# A nanobody against an Actinopolyspora DUF2218 protein

The starting design was a nanobody that lay across a largely helical face of its target, a DUF2218 domain-containing protein from Actinopolyspora (possibly just one domain of it). All structures and outcomes here were computed, and none was measured.

Target sequence: MLTSQAEVATERPQRYLAQLCKHFAHKADSEHDEEKGHVEFDVGRCDMHAEDRTLLLRARAEDREGIERVKQVVGTHLERFGARDELAVQWTDAEGS

Starting nanobody: QVQLVESGGGLVQAGGSLRLSCAASRSISSFYYMGWYRQAPGKQRELVADIFSDGFTYYADSVKGRFTIARDNAKNTAYLQMNSLKPEDTAVYYCNAGNIFGKGKSLWGQGTQVTVSS

Computed backbone of the complex, before any changes:
């Protein structure tokens, strides 16, 4: 299981968490509340946590292709949703993965 | 068996333009993503641009403002318009397409050479 995470600075972590989960809910298993959420793709999963001024993202997949796809799909969509807030997603891969 | 077929590569002077195309060889379900990678000799393959079925796009910083990706979802075809080409853009360009909502492997084209002379 490969993992990667991103800490996204924002004043609106709950808003973006909900927006991400709702965007993918029509095609993927996705649930959320005000503090936590996830999207389950067939190639992998992204978990999300809204904290004070931070949206935490954790991508997980069984292989390199899957992890890179989860990172790219989630990261691109979040940056586009948050373009006016200048959101930036920088992924940190788990050591040894 | 489905294959991706690239076209549009070639030799061009710096400042010139090229348009790459990538199409599936047979009709299949729509891909969720289609995109372009490139690899210069001795370098790692890098993502250049992606386009998703919902219309969102990604561009590497090195090509922003110069390259434009588009897709025709009905034809499963992606296009990469490359303007203001630089010698640093010289590489083999590979089309990649796949899905994240199903258990298919992604597909790769065989690559098309783009050479930008000064």
């Amino acid at each position: 299981m490969l993992t990667s995470q991103a800490e996204v600075a924002t004043e609106r972590p709950q808003r973006y968490l909900a927006q991400l989960c709702k965007h993918f809910a029509h095609k993927a298993d996705s649930e959320h509340d005000e503090e936590k959420g996830h999207v389950e793709f067939d190639v992998g999963r992204c978990d999300m946590h809204a904290e004070d001024r931070t949206l935490l993202l954790r991508a997980r997949a069984e292989d390199r292709e899957g992890i890179e796809r989860v990172k790219q799909v989630v990261g691109t969509h979040l940056e586009r949703f948050g373009a006016r807030d200048e959101l930036a997603v920088q992924w940190t891969d788990a050591e040894g993965s | 068996q489905v294959q991706l077929v690239e076209s549009g590569g070639g030799l061009v002077q710096a400042g010139g333009s090229l348009r790459l195309s990538c199409a599936a060889s047979r009709s299949i379900s729509s891909f969720y993503y289609m995109g372009w990678y490139r690899q210069a000799p001795g370098k790692q393959r890098e993502l250049v641009a992606d386009i998703f079925s919902d219309g969102f796009t990604y561009y590497a910083d090195s090509v922003k403002g110069r390259f434009t990706i588009a897709r025709d979802n009905a034809k499963n075809t992606a296009y990469l318009q490359m303007n203001s080409l630089k010698p640093e853009d010289t590489a083999v360009y590979y089309c990649n397409a796949g899905n994240i909502f199903g258990k298919g492997k992604s597909l790769w084209g065989q690559g098309t050479q783009v050479t930008v002379s000064s």

Numbering runs sequentially along each chain and follows no antibody scheme.

The nanobody's CDR2 covered a helical patch, with F52 on target V73, T76 and H77, F56 on target H77, R80 and F81, and D54 hydrogen-bonded to target H23 and H77. From CDR1, Y32 rested on target V73 and Y33 on target R69. That arginine also formed a salt bridge with binder D50 and hydrogen bonds with binder Y37 and N96.

CDR3 reached toward the target's strand residue F41 and nearby loops. Its I100 packed against target F41, V43 and V73, and its F101 against target K27, A28 and F41. The backbones of binder I100 and G102 bonded to target D42, and binder S106 bonded to target E65.

Each candidate was built on the best design so far, the incumbent, and compared with it.

## Y33F, D50N and S53Q

The candidate carrying Y33F in CDR1 with D50N and S53Q in CDR2 came out ahead in the prediction and became the incumbent. Binder F33 still lay on target R69. N50 gave up the salt bridge to that arginine for a hydrogen bond to target Q72, and framework Y37 switched partners in the same way. The longer Q53 reached target K27, where serine had made no steady contact. The salt bridge was evidently dispensable in this combination, though no single substitution could be credited.

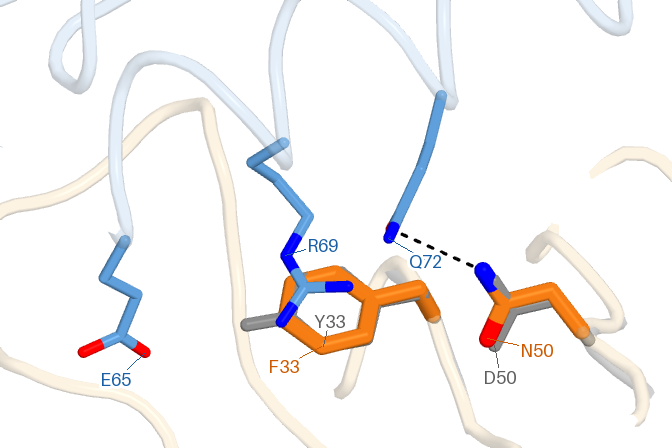
D50N and Y33F are shown near target E65, R69 and Q72, with old side chains gray, new ones orange and target residues blue. Here and below, any dashes link polar atoms that lie close in one sampled model; the description keeps to bonds found in a majority of the models.

## N50D, Q53S and K105S

Reverting N50D and Q53S while adding K105S in CDR3 underperformed in silico, so the incumbent stayed. Binder D50 regained its salt bridge to target R69, but the hydrogen bonds to target Q72 and K27 were lost. Position 105 went from grazing target E65 to no steady contact. Neutral amides at 50 and 53 may suit this surface better, although the lysine's removal could also have contributed.

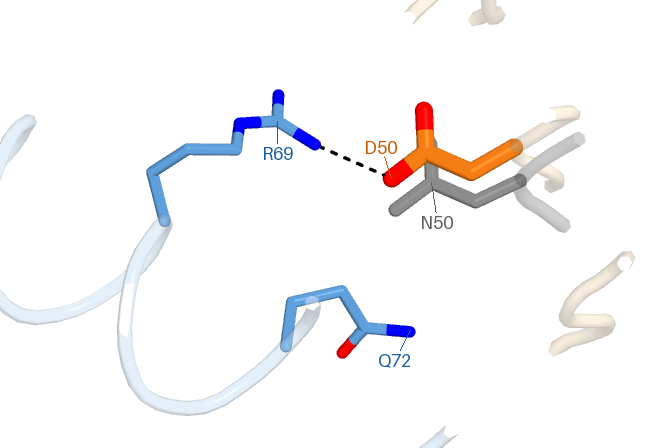
N50D is shown with target R69 and Q72.

## F56M

On its own, F56M in CDR2 was predicted to stabilize the complex, and it was carried forward. Methionine packed against the same target residues as phenylalanine had: H77, R80 and F81. Elsewhere, binder Y37 recovered its bond to target R69 while I100 lost contact with it. The contacts alone did not explain the gain, but a flexible nonpolar chain may fit this patch more easily than a rigid ring.

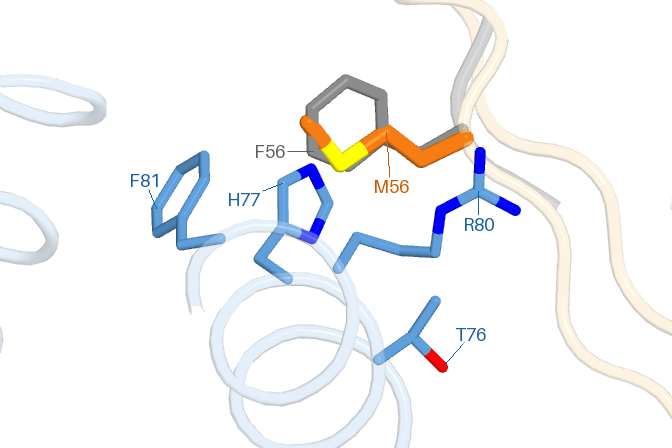
F56M is shown among target T76, H77, R80 and F81.

## F101L, G102A and K103D

Together, the CDR3 substitutions F101L, G102A and K103D fell far behind in the prediction and were discarded. Binder L101 touched target K27 and A28 but no longer F41. A102 lost the backbone bond to target D42, although binder G104 made one instead, and position 103 stayed marginal. Binder S106 also lost its backbone bond to target E65. Losing the ring against target F41 was a plausible cause, as was placing an acid near target D42.

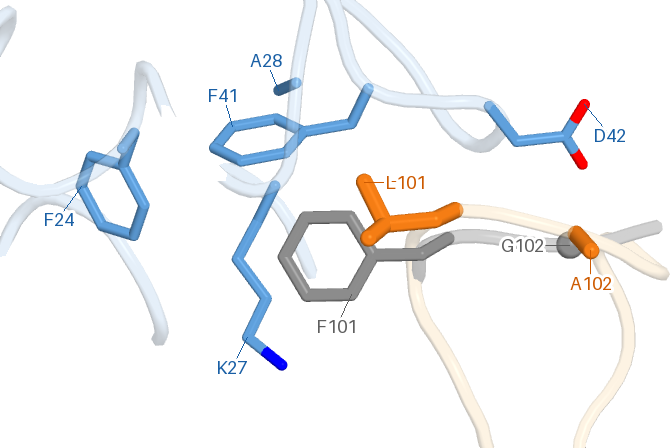
F101L and G102A are shown beside target F24, K27, A28, F41 and D42.

## T57Y, I100M and S106Y

The combination of T57Y in CDR2 with I100M and S106Y in CDR3 underperformed in silico and was not kept. Binder M100 added target R69 and V70 to the isoleucine's contacts, and Y106 spread over target V43, E65, G66 and R69. Position 57 remained peripheral. However, the serine's hydrogen bonds to target E65 disappeared, as did the bond from binder G102 to target D42. The wider packing, and a new bond from binder W108 to target E65, apparently did not compensate.

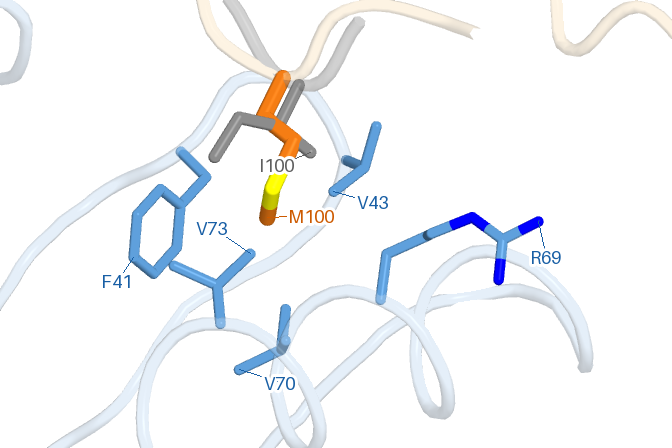
I100M is shown with target F41, V43, R69, V70 and V73.

## M56Y

M56Y was predicted to destabilize the complex severely, and methionine was retained. The tyrosine lay on target T76 and R80, away from H77 and F81. Binder D54 traded its hydrogen bonds to target H23 and H77 for a salt bridge with target R80, and binder F52 lost target V73. Since phenylalanine had been accommodated here, the added hydroxyl probably displaced CDR2 from its seat.

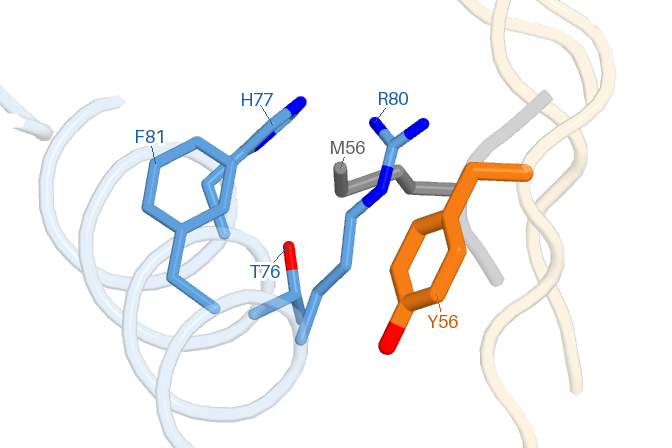
M56Y is shown against target T76, H77, R80 and F81.

## F52N, G102Y and S106L

With F52N in CDR2 and G102Y and S106L in CDR3, the candidate came out far behind in the prediction and was dropped. It could not be placed reliably on the target, so only the former contacts offered clues. Binder F52 had covered target V73, T76 and H77, G102 had bonded to target D42, and S106 to target E65. Disturbing both loops at once left the cause unresolved.

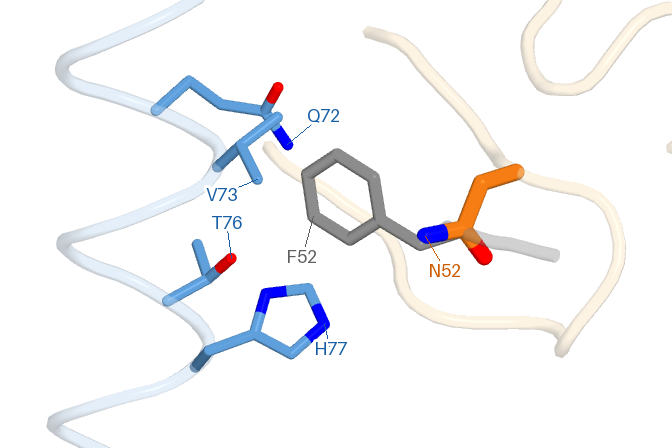
F52N is shown with target Q72, V73, T76 and H77.

## Y32Q, F52S and T57L

A candidate pairing Y32Q in CDR1 with F52S and T57L in CDR2 underperformed badly in silico and was set aside. Its binding mode was uncertain. Binder Y32 and F52 had both packed on target V73, whereas T57 had only brushed target T76 and R80. Replacing both rings with smaller polar groups probably stripped the nonpolar cover from that valine.

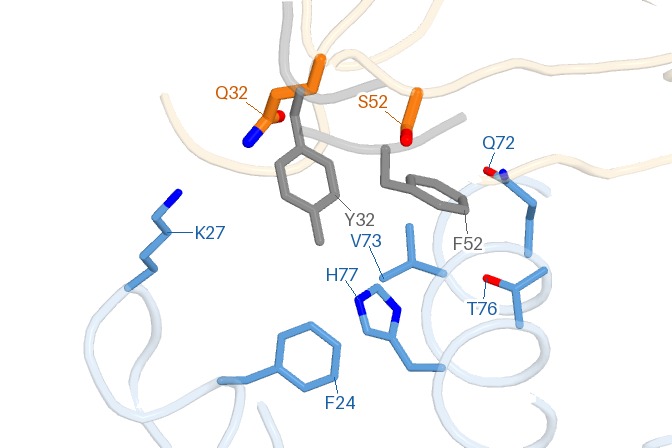
F52S and Y32Q are shown near target F24, K27, Q72, V73, T76 and H77.

## Y32R, Q53S and K105S

Y32R, Q53S and K105S, one in each CDR, were predicted to destabilize the complex greatly, and the incumbent stood. No dependable arrangement emerged. In the incumbent, binder Q53 and K105 made only glancing contact with the target, and both serines had appeared earlier in a candidate that still docked. Suspicion therefore fell on Y32R, which replaced the ring on target V73 with a charged chain.

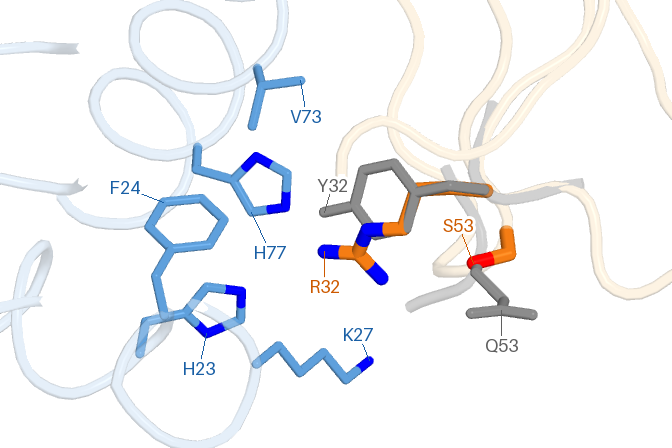
Y32R and Q53S are shown with target H23, F24, K27, V73 and H77.

## N50T, N96R and G102P

The prediction put N50T in CDR2, combined with N96R and G102P in CDR3, far behind, and none was adopted. The model settled on no convincing orientation. Binder N50 had bonded to target Q72, N96 to target R69, and G102 to target D42. An arginine facing R69 could be repelled, and proline both restricts the backbone and lacks an amide hydrogen, so several explanations were available.

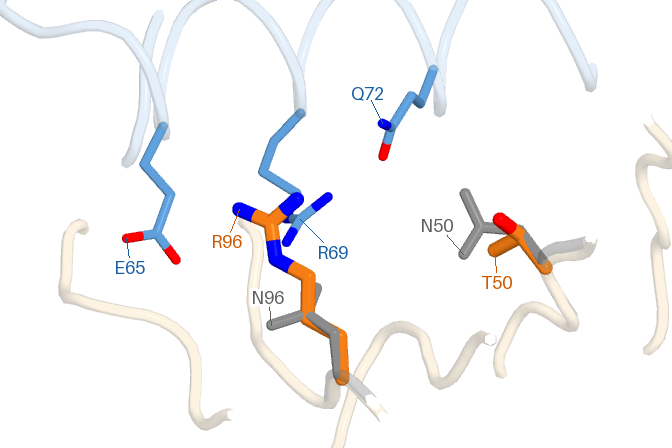
N50T and N96R are shown near target E65, R69 and Q72, with the variant laid onto the earlier design's pose.

## M56I, I100V and K103G

M56I in CDR2, together with I100V and K103G in CDR3, outperformed the incumbent in silico and replaced it. Binder I56 held target H77 and R80 but not F81. V100 kept target F41, V43 and the backbone bond to D42, exchanging V73 for R69. G103, like the lysine, scarcely met the target.

Nearby, binder F101 gained packing on target F24 and A28, and binder D54 on target H23, while the bonds from binder G102 to target D42 and from binder Y37 to target R69 lapsed. Trimming CDR3 may have let F101 settle more fully, but the substitutions were not tested separately.

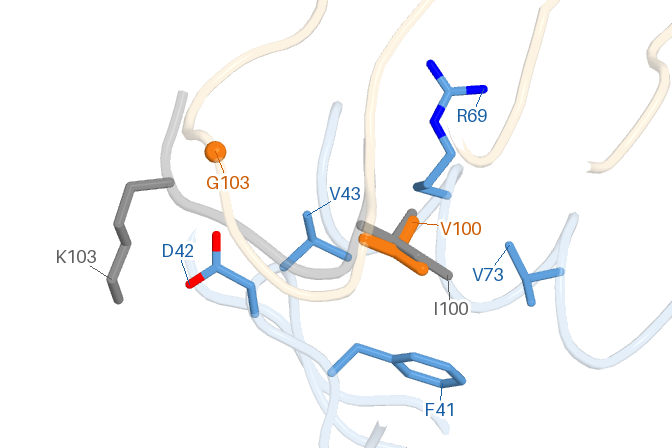
I100V and K103G are shown with target F41, D42, V43, R69 and V73.

## I56K

The lone substitution I56K underperformed by a wide margin in silico and was rejected. The candidate had no well-defined position on the target. Isoleucine had packed against target H77 and R80, and a positive charge beside that arginine was probably both repelled and costly to bury.

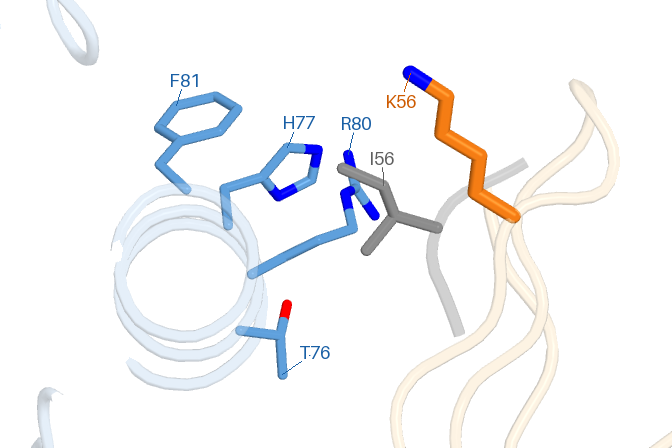
I56K is shown among target T76, H77, R80 and F81.

## F52L

F52L alone was predicted to destabilize the complex sharply, so phenylalanine stayed. Leucine lost target V73 and only skimmed T76 and H77. Binder Y32 also lost a hydrogen bond to target H77, and binder D54 let go of target H23. Being nonpolar was apparently not enough here. The broad ring seemed to seat its neighbours too, consistent with the earlier setbacks involving asparagine and serine.

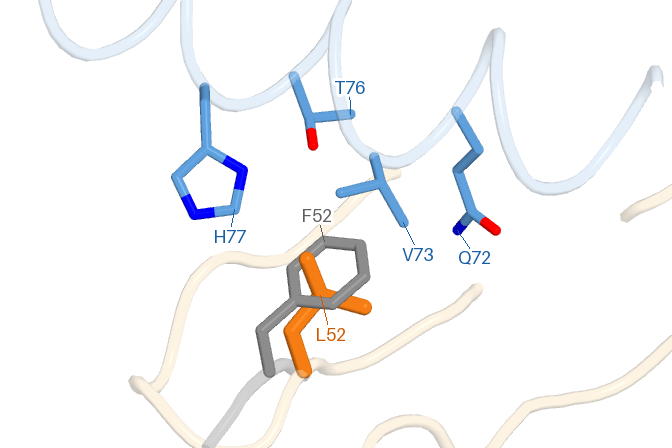
F52L is shown against target Q72, V73, T76 and H77.

## G102D

G102D in CDR3 came out about level in the prediction, leaving the incumbent in place. The glycine had already lost its bond to target D42, and aspartate was similarly remote. The lack of an evident penalty between the acids suggested that the new side chain was free to face solvent.

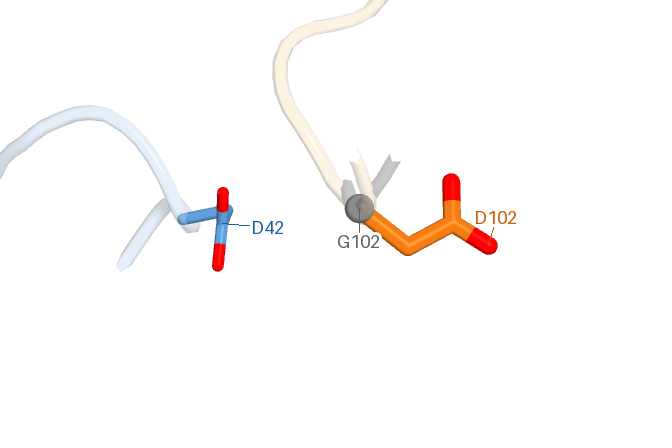
G102D is shown with target D42.

## I56V, F101H and S106L

Introducing I56V in CDR2 with F101H and S106L in CDR3 left the candidate far behind in the prediction, and it was abandoned. No trustworthy complex was obtained. Valine shortened the side chain that had met target H77 and R80, histidine brought polarity to the contact with target F24, K27, A28 and F41, and leucine removed the hydroxyl that had bonded to target E65. Any of these could have mattered.

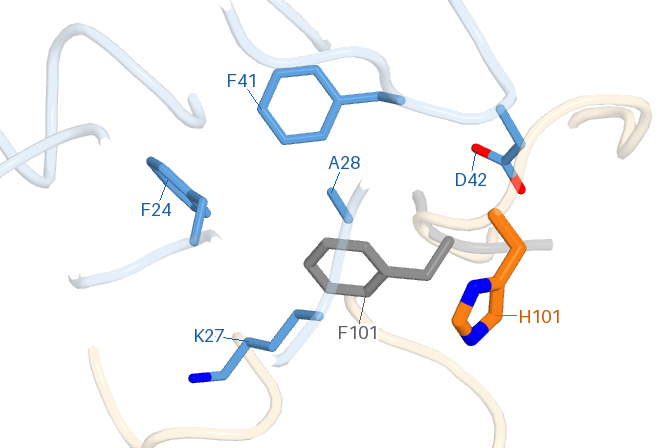
F101H is shown beside target F24, K27, A28, F41 and D42.

## F33L, F101Y and S106G

F33L in CDR1, with F101Y and S106G in CDR3, underperformed heavily in silico and was not retained. Binder L33 still packed on target R69. Y101 kept target K27, A28 and F41 but lost F24, and G106 preserved only the backbone bond to target E65. Binder D54 also stopped packing on target H23. These modest changes did not clearly account for so large a drop, though a hydroxyl may fit poorly near target F24.

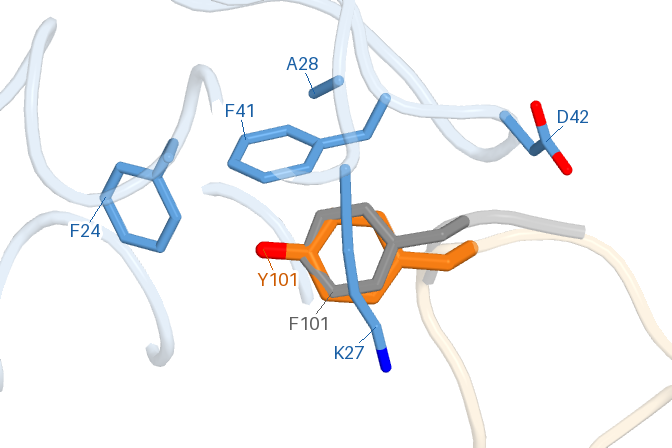
F101Y is shown with target F24, K27, A28, F41 and D42.

## D54E, G102V and G104F

D54E in CDR2 plus G102V and G104F in CDR3 came out behind in the prediction, and the incumbent remained. Binder E54 kept the aspartate's bonds and packing with target H23 and H77, while V102 and F104 hardly reached target D42. The contacts did not explain the decline. Lost glycine flexibility or exposed nonpolar groups may have been responsible.

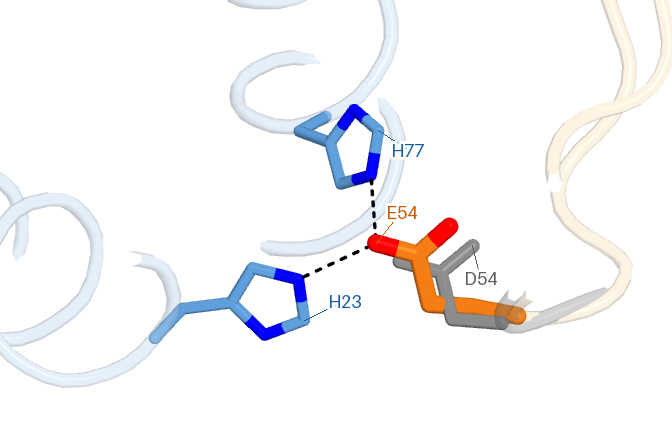
D54E is shown with target H23 and H77.

## The resulting design

The best design overall carried Y33F, D50N, S53Q, F56I, I100V and K103G relative to the start. It came out far ahead of the starting nanobody in the prediction, with a confidently modelled interface.

Final nanobody: QVQLVESGGGLVQAGGSLRLSCAASRSISSFYFMGWYRQAPGKQRELVANIFQDGITYYADSVKGRFTIARDNAKNTAYLQMNSLKPEDTAVYYCNAGNVFGGGKSLWGQGTQVTVSS

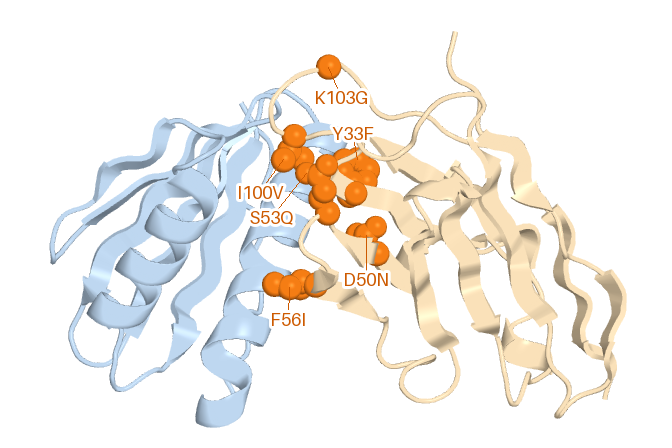
The whole final complex is shown with the target pale blue, the binder pale orange and side chains that differ from the start as orange spheres.

## What this target wants from a binder

On the helical patch around target V73, T76 and H77, the predictions favored phenylalanine at binder position 52, where even leucine fared much worse. Beside target H77 and R80, they favored a nonpolar side chain at 56, methionine or, in combination, isoleucine. Tyrosine and lysine are best avoided there. Binder Y32 and D54 are worth keeping for their contacts with target V73, H77 and H23, although neither was changed alone.

In CDR3, the favored arrangement was a compact nonpolar residue at 100, with its backbone bonded to target D42, and phenylalanine at 101 against target F24, K27, A28 and F41. Serine at 106 supplied hydrogen bonds to target E65. Every candidate replacing F101 or S106 fell behind, always with other substitutions present. Position 102 tolerated aspartate, while added bulk in this loop brought no predicted benefit.

Across the polar part of the site, the favored design had binder N50 and Y37 bonding to target Q72, Q53 to target K27, and N96 to target R69, with F33 resting on that arginine and K105 paired with target D63. Overall, the predictions favored well-fitted nonpolar side chains and preserved hydrogen bonds over a restored salt bridge to target R69 or simply a larger footprint.